# Designing a minibinder against a lipoprotein

An isoleucine, flanked by a leucine and a glycine, sits in a loop of the target, a lipoprotein. The binder is a helical protein of 64 residues. All structures and binding effects described here are computed, and nothing is measured.

Target sequence: MRMLRLLLPGALLLLTACGGDAGLPFSADPLQGCFATGARKPADFRIDREGGQYFVSFSRGDQWQREPNALHKATRSETSRYFRDDAEQIDSALIRMAGGFGIFHFNKDATLKGKASDSDYMALMLIGAGPVYAVKCP

Starting binder: MNRKELLKEIEKIIKEIGKYDPEIAKEMMEDFKEEVEEYPDISEFYLEIAIRFLKGVLKYVKSR

A model of the two together, with the target as the first chain:
């Protein structure tokens, strides 16, 4: 019976519908967006996802300069180089393989070296890690 | 500022950070020297962005 085979795929679809799509696009990806070195400041860089890869662009005047190579998801070992014991508080991170850039998202209650951060993000820019702030994209 | 001045400014700010957090400043200086050595043609624009970032880090380490 051709109709019985069609019904079995339909049951699988119901399971997907019940469990799979609770979130909004981009609300589940904390690493996409615009970021600044101060809260409510103009964006210094942005992260975009294209074709499953992440790219960083840096603000210059009223234009964006996109880095040509995709960012890579950081391993725990890579994040530990910058954050030591605090690395266990990082739930997602991207780095440039050649160095000089990284962005790190911390769990909501994360603390850095015994102090609460006023941002959920740290970035590495060339020379070291410090807080960055999610801001509105222009 | 020209390239040499931008590089000197970066080192200056890292040393100032070191007054508040020597471990962070040590890692920053090592990373900086590696980056400049590997990429000797880093643009002045990228160096200006890094300076903006470093000033944010300095403010952070002074306030915690």
């Amino acid at each position: 019976m051709r109709m019985l085979r069609l019904l079995l795929p339909g049951a699988l679809l119901l399971l997907t519908a019940c469990g799979g799509d609770a979130g909004l696009p981009f609300s589940a990806d904390p690493l996409q967006g615009c970021f600044a070195t101060g809260a409510r400041k103009p964006a210094d860089f942005r992260i975009d996802r294209e074709g499953g890869q992440y790219f960083v662009s840096f603000s210059r005047g009223d234009q964006w300069q996109r880095e040509p190579n995709a960012l890579h998801k950081a391993t725990r070992s890579e994040t530990s180089r910058y954050f030591r014991d605090d690395a266990e508080q990082i739930d997602s991170a991207l780095i440039r393989m050649a160095g000089g850039f990284g962005i790190f998202h911390f769990n909501k209650d994360a603390t850095l070296k015994g102090k609460a951060s006023d941002s959920d993000y740290m970035a590495l820019m060339l020379i070291g890690a410090g807080p960055v702030y999610a801001v509105k994209c222009p | 500022m020209n390239r040499k001045e931008l590089l000197k400014e970066i080192e200056k700010i890292i040393k100032e950070i070191g007054k508040y957090d020597p471990e962070i400043a040590k890692e920053m200086m090592e990373d900086f020297k590696e980056e400049v050595e590997e990429y000797p043609d880093i643009s002045e624009f990228y160096l200006e962005i890094a300076i903006r970032f470093l000033k944010g880090v300095l403010k952070y380490v002074k306030s915690r």

That isoleucine is target I127. Residues belong to the binder unless marked as the target's. Each mutant is built on and compared with the current lead, initially the starting binder.

## E to Y at position 35, F to E at position 45

The starting binder has no reliable bound structure. What follows from changing E35 in helix 2 and F45 in helix 3?

Predicted binding is essentially unchanged, and neither substitution is kept. There are still no dependable contacts to interpret.

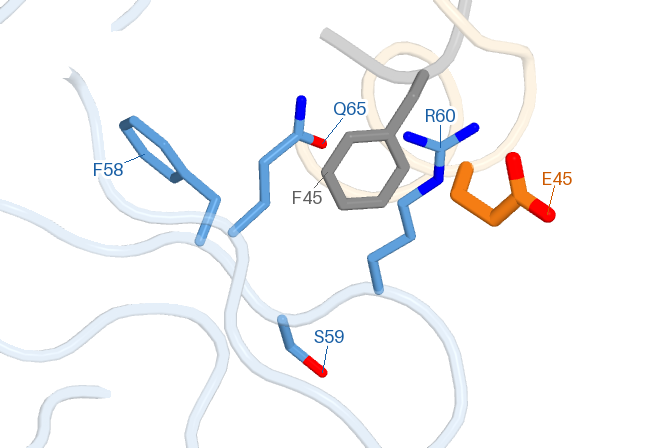
F to E at position 45 near target F58, R60 and Q65, with the old side chain gray, the new orange and target residues blue. These views use one predicted model apiece and draw its polar contacts as dashes; the text counts only contacts that most of the models share.

## K to E at position 59

What does reversing a charge in helix 3 do, with K59's partners unknown?

The mutant comes out ahead in the prediction and becomes the current lead. It now docks convincingly, with E59 salt-bridged to target K41, which lysine probably repels.

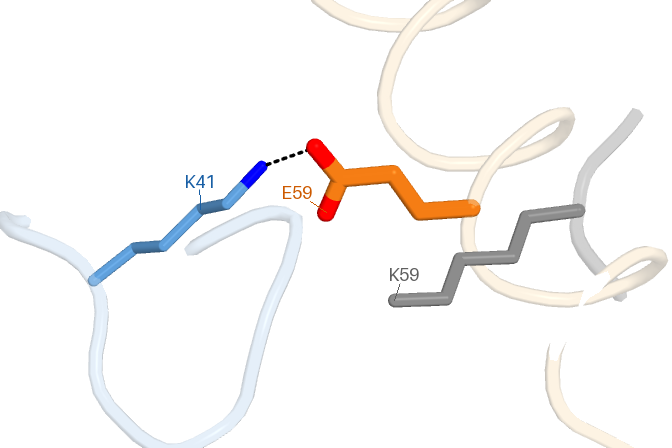
K to E at position 59 beside target K41.

## R to D at position 52

R52 in helix 3 forms a salt bridge with target D44 and hydrogen-bonds to the target S59 backbone. How does an acid fare here?

It is predicted to bind far more weakly and is dropped. No clear binding mode remains, plausibly because two negative charges would face each other.

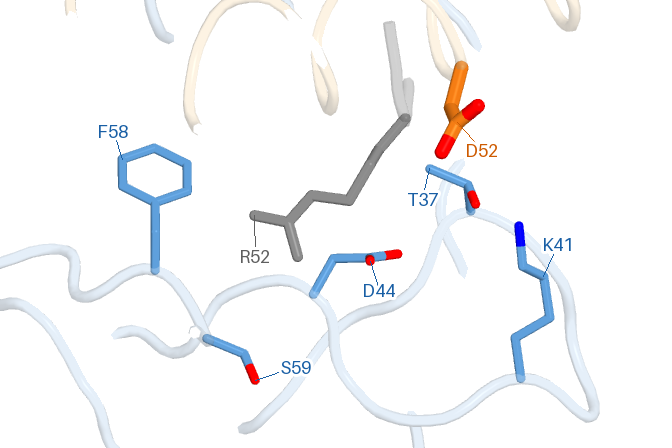
R to D at position 52 near target D44 and S59.

## R to L at position 52, Y to R at position 60

R52 pairs with target D44, while Y60, further along helix 3, touches target P131 and hydrogen-bonds to the target A116 backbone. What if both change?

The pair is predicted to diminish binding and is discarded. Docking becomes uncertain. Losing either the salt bridge or the ring could be responsible.

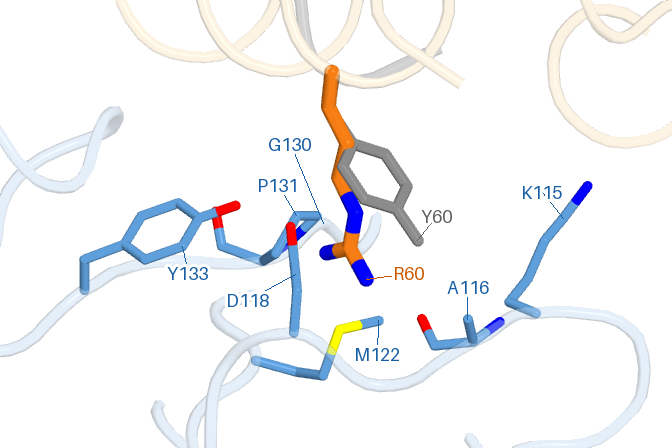
Y to R at position 60, overlaid on the earlier pose, near target A116 and P131.

## V to I at position 57

V57 in helix 3 only grazes target G130. Does one more carbon matter?

It is predicted to boost binding greatly and is kept. I57 lies against target G128, A129 and G130. These small residues leave their backbone accessible, and the longer side chain probably reaches it better.

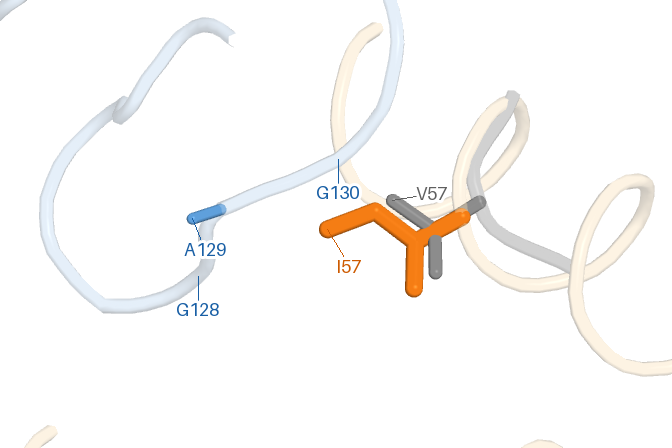
V to I at position 57 beside target G128, A129 and G130.

## D to K at position 31, Y to A at position 60

D31 in helix 2 rests on target I127, and Y60 on target P131. How do lysine and alanine compare?

They come out far behind in the prediction, so the current lead stays. The binder has no trustworthy placement, and the charge reversal cannot be separated from the missing ring.

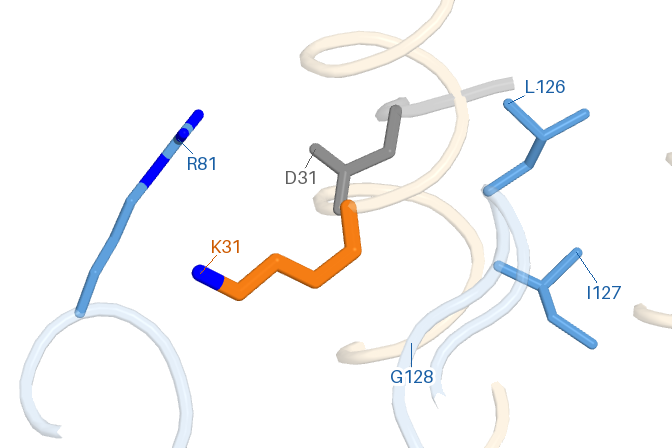
D to K at position 31 near target R81, I127 and G128.

## R to S at position 52

Can a small, neutral serine stand in for R52 at target D44 and S59?

This mutant is predicted to bind much more weakly and is set aside. As with aspartate, no reliable complex emerges, suggesting that arginine's charge and reach matter beyond avoiding repulsion.

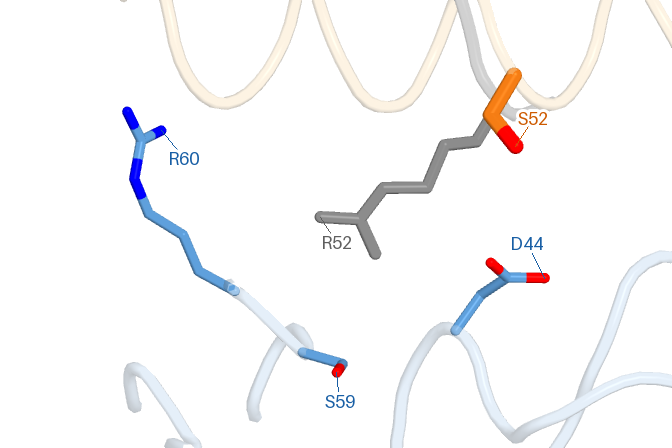
R to S at position 52 near target D44 and S59.

## F to H at position 53, E to D at position 59, R to Q at position 64

F53 in helix 3 touches target F45, A123 and M125, E59 pairs with target K41, and terminal R64 brushes target A116 and D118. What is the combined effect?

The trio comes out ahead in the prediction and is carried forward. H53 hydrogen-bonds to the backbone of target A123 and G128, D59 keeps the salt bridge, and Q64 has no lasting partner. No single substitution can be credited.

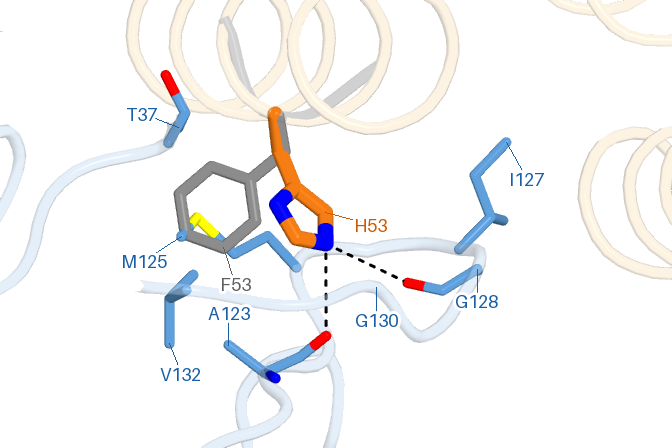
F to H at position 53 among target A123, M125 and G128.

## Y to F at position 46

Y46, early in helix 3, lies against target F58 and R96 and hydrogen-bonds to the latter. Does its hydroxyl count?

Removing it is predicted to diminish binding, so tyrosine stays. F46 touches target F58, G100 and L126, but this packing apparently cannot replace the polar contact.

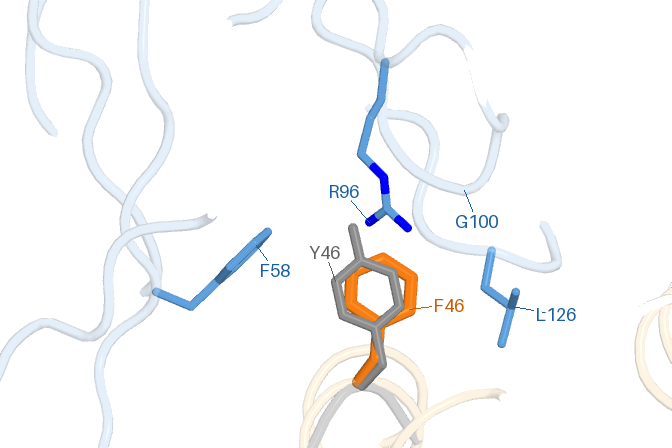
Y to F at position 46, with the old binder overlaid on the new pose, near target F58 and R96.

## M to N at position 28, E to M at position 35

In helix 2, M28 contacts target G128, and E35 skims target L126 and I127. What if the methionine effectively moves along the helix?

Tighter binding is predicted, and both substitutions are kept. N28 makes little contact, while M35 and helix 1's I10 settle against target I127. Methionine plausibly suits this greasy loop better than glutamate, though its effect is not isolated.

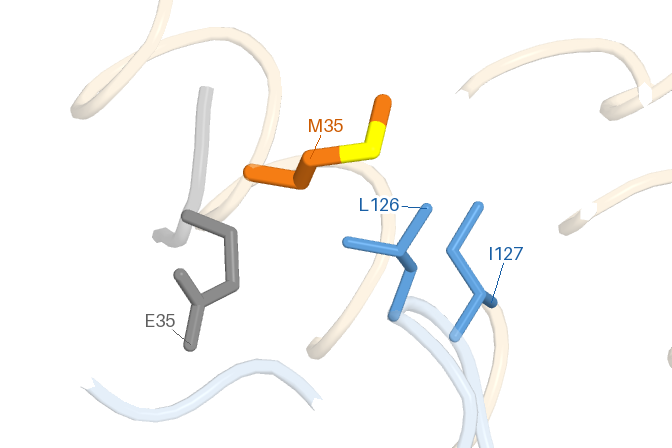
E to M at position 35 beside target L126 and I127.

## A to I at position 50, H to W at position 53, L to I at position 54

In helix 3, A50 touches target L126 and I127, H53 meets target A123, M125, G128 and G130, and L54 touches target I127. What does a bulkier face do?

The prediction comes out about level, and the current lead stays. W53 spreads onto target L124, A129 and V132, while I50 and I54 contact target I127. Losses elsewhere, including I10's contact, may offset the gains.

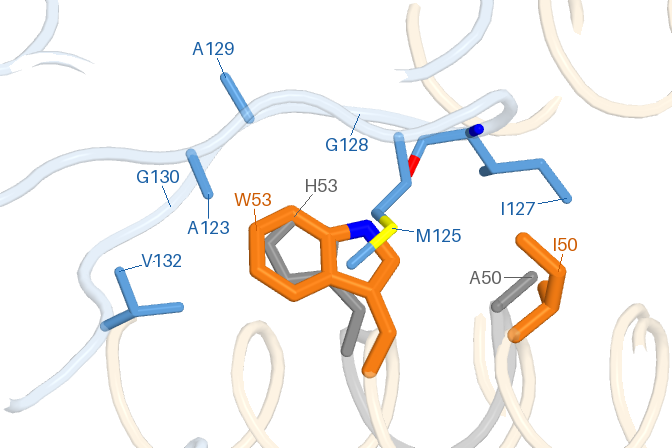
H to W at position 53 and A to I at position 50 near target M125, I127 and V132.

## F to W at position 32

F32 in helix 2 leans on target I127. How does a larger ring fare?

Tryptophan comes out behind in the prediction and is dropped. It still touches target I127, but I10 no longer does, so the extra bulk may displace its neighbors.

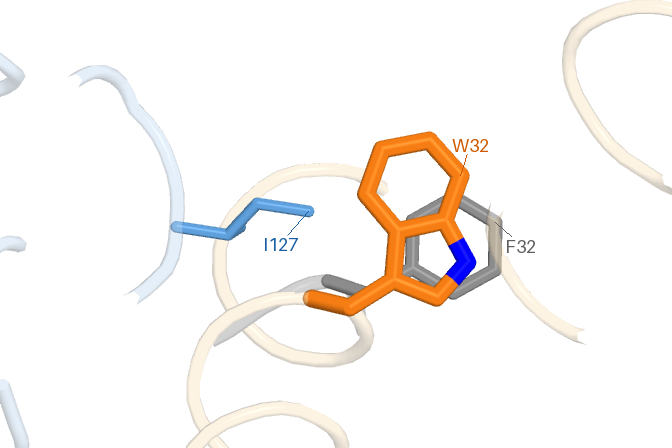
F to W at position 32 beside target I127.

## A to N at position 50, Q to W at position 64

A50 sits against target L126 and I127, and Q64 now touches target K115. What happens when both grow?

Together they are predicted to boost binding, and the mutant becomes the current lead. N50 hydrogen-bonds to the backbone of target L126 and I127, while W64 stays on target K115. Even a hydrophobic loop offers polar backbone groups, which may explain part of the gain.

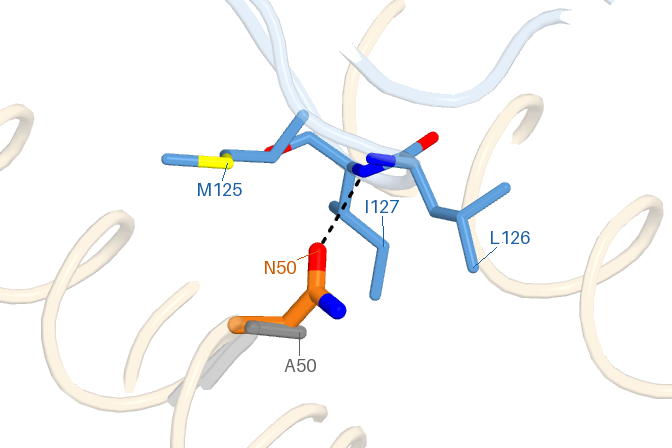
A to N at position 50 beside target L126 and I127.

## I to F at position 24, R to P at position 52

I24 in helix 2 contacts target K113, and R52 pairs with target D44. What do a ring and a proline bring?

Much weaker binding is predicted, and neither is kept. F24 reaches target L112 and K113, but P52 hardly meets target T37 and D44. The lost salt bridge is a likely cause, perhaps compounded by proline straining the helix.

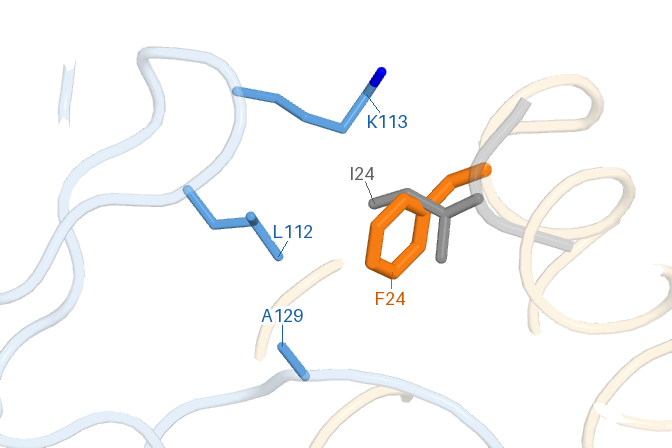
I to F at position 24 near target L112 and K113.

## M to F at position 35, N to Q at position 50

M35 covers target L126 and I127, whose backbone N50 binds. How do larger side chains compare?

The mutant comes out behind in the prediction and is set aside. F35 keeps the same partners, while Q50 retains the hydrogen bond to target I127 but loses that to target L126. Either this loss or the rigid ring could be the cause.

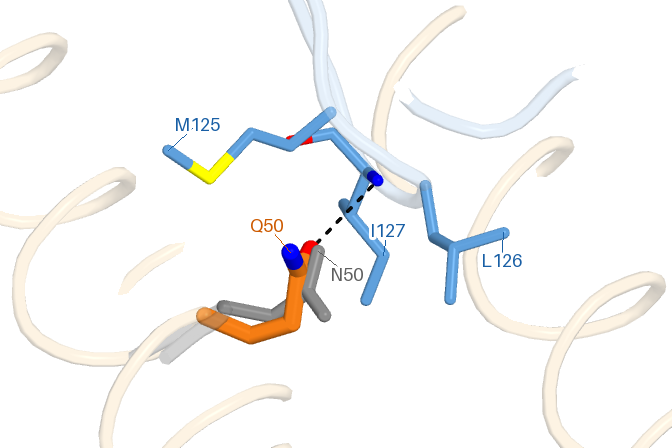
N to Q at position 50 beside target L126 and I127.

## I to K at position 24, M to F at position 35

I24 rests on target K113, and M35 on target L126 and I127. What if the phenylalanine comes with a lysine?

The pair is predicted to diminish binding sharply and is discarded. F35 keeps its partners and K24 bonds to the target A129 backbone, but E27 loses its salt bridge to target K113, and D31 leaves target I127 and G128. Positive charge near the target lysine may unsettle helix 2, though F35 could contribute.

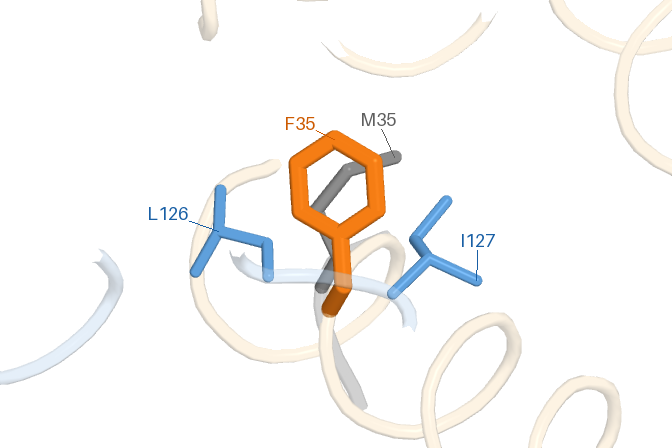
M to F at position 35 beside target L126 and I127.

## H to F at position 53, W to Q at position 64

H53 touches target A123, M125, A129 and G130 and bonds to the target G128 backbone, while W64 lies on target K115. How do these positions' earlier residues fare now?

The mutant is predicted to bind more tightly and becomes the current lead. F53 extends the packing to target L124, G128 and V132, and Q64 hydrogen-bonds to the target A116 backbone. Either may help, as may a restored salt bridge between D21 and target K115.

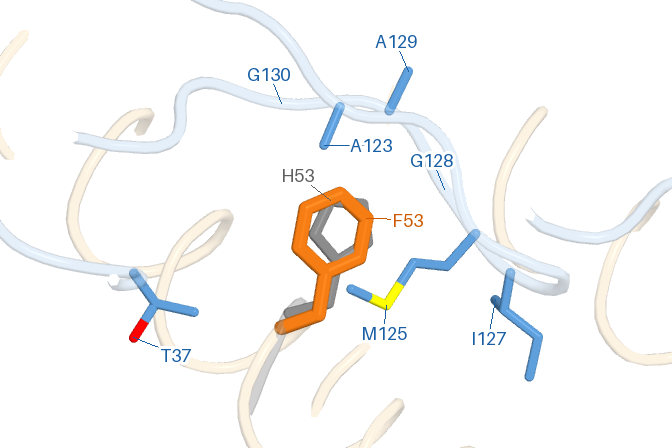
H to F at position 53 among target A123, M125 and G130.

## I to R at position 42, N to I at position 50

I42, in the loop before helix 3, grazes target L126, and N50 bonds to the backbone of target L126 and I127. What if one turns charged and the other nonpolar?

The result comes out far behind in the prediction and is dropped. R42 sits near the similarly charged target R96, and I50 touches target M125 and I127 without hydrogen bonding. Repulsion and lost bonds may both contribute.

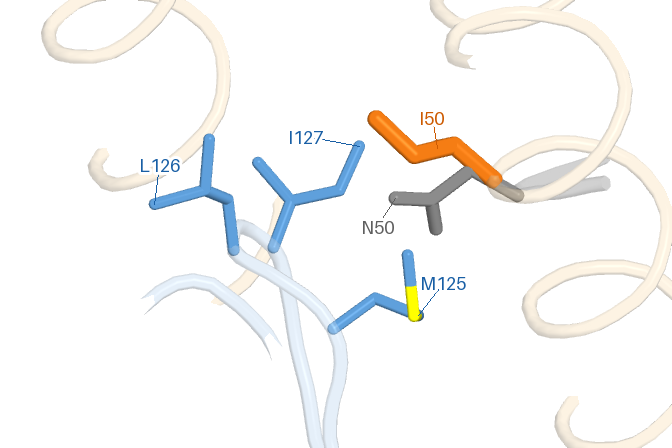
N to I at position 50 near target M125, L126 and I127.

## S to E at position 43, E to K at position 48, N to Q at position 50

Loop residue S43 and helix 3's E48 have no stable target partners, while N50 holds the backbone of target L126 and I127. What does changing all three do?

Predicted binding stays about the same, and the current lead stands. E43 forms a salt bridge with target R60, K48 remains free, and Q50 preserves asparagine's hydrogen bonds this time. R52 and Y60 lose bonds to the backbone of target S59 and A116, possibly canceling any gain.

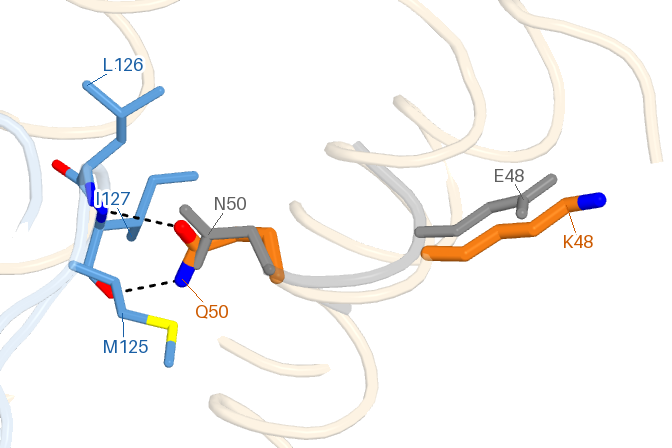
N to Q at position 50 and E to K at position 48, with target M125, L126 and I127.

## What the target wants

The best design is the mutant made by H to F at position 53 and W to Q at position 64. Predicted to bind far more tightly than the start, it differs from it by carrying N28, M35, N50, I57, D59 and Q64.

Final binder: MNRKELLKEIEKIIKEIGKYDPEIAKENMEDFKEMVEEYPDISEFYLEINIRFLKGILDYVKSQ

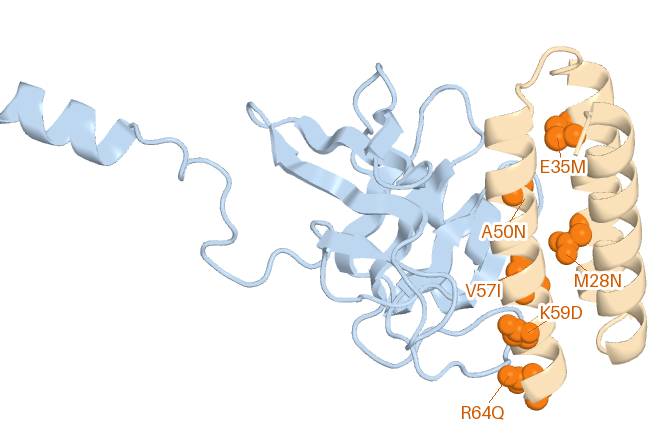
The final complex, with the target pale blue, the binder pale orange and side chains that differ from the start as orange spheres.

The predictions favor surrounding target I127 with hydrophobic side chains, here I10, F32, M35 and L54, while D31 and an amide at position 50 hydrogen-bond to the loop's backbone. Beside them, an aromatic ring at position 53 and isoleucine at position 57 cover the small residues from target G128 to G130.

Around this core, they favor arginine at position 52 for target D44, an acid at position 59 for target K41, and tyrosine at position 46, which in the final model hydrogen-bonds to target E67. Y60 on target P131 also seems worth keeping, though it is never changed alone.

They disfavor replacing R52, removing Y46's hydroxyl and enlarging F32 to tryptophan. Positive charges at positions 24, 31 and 42 also look best avoided, although each appears only alongside another substitution.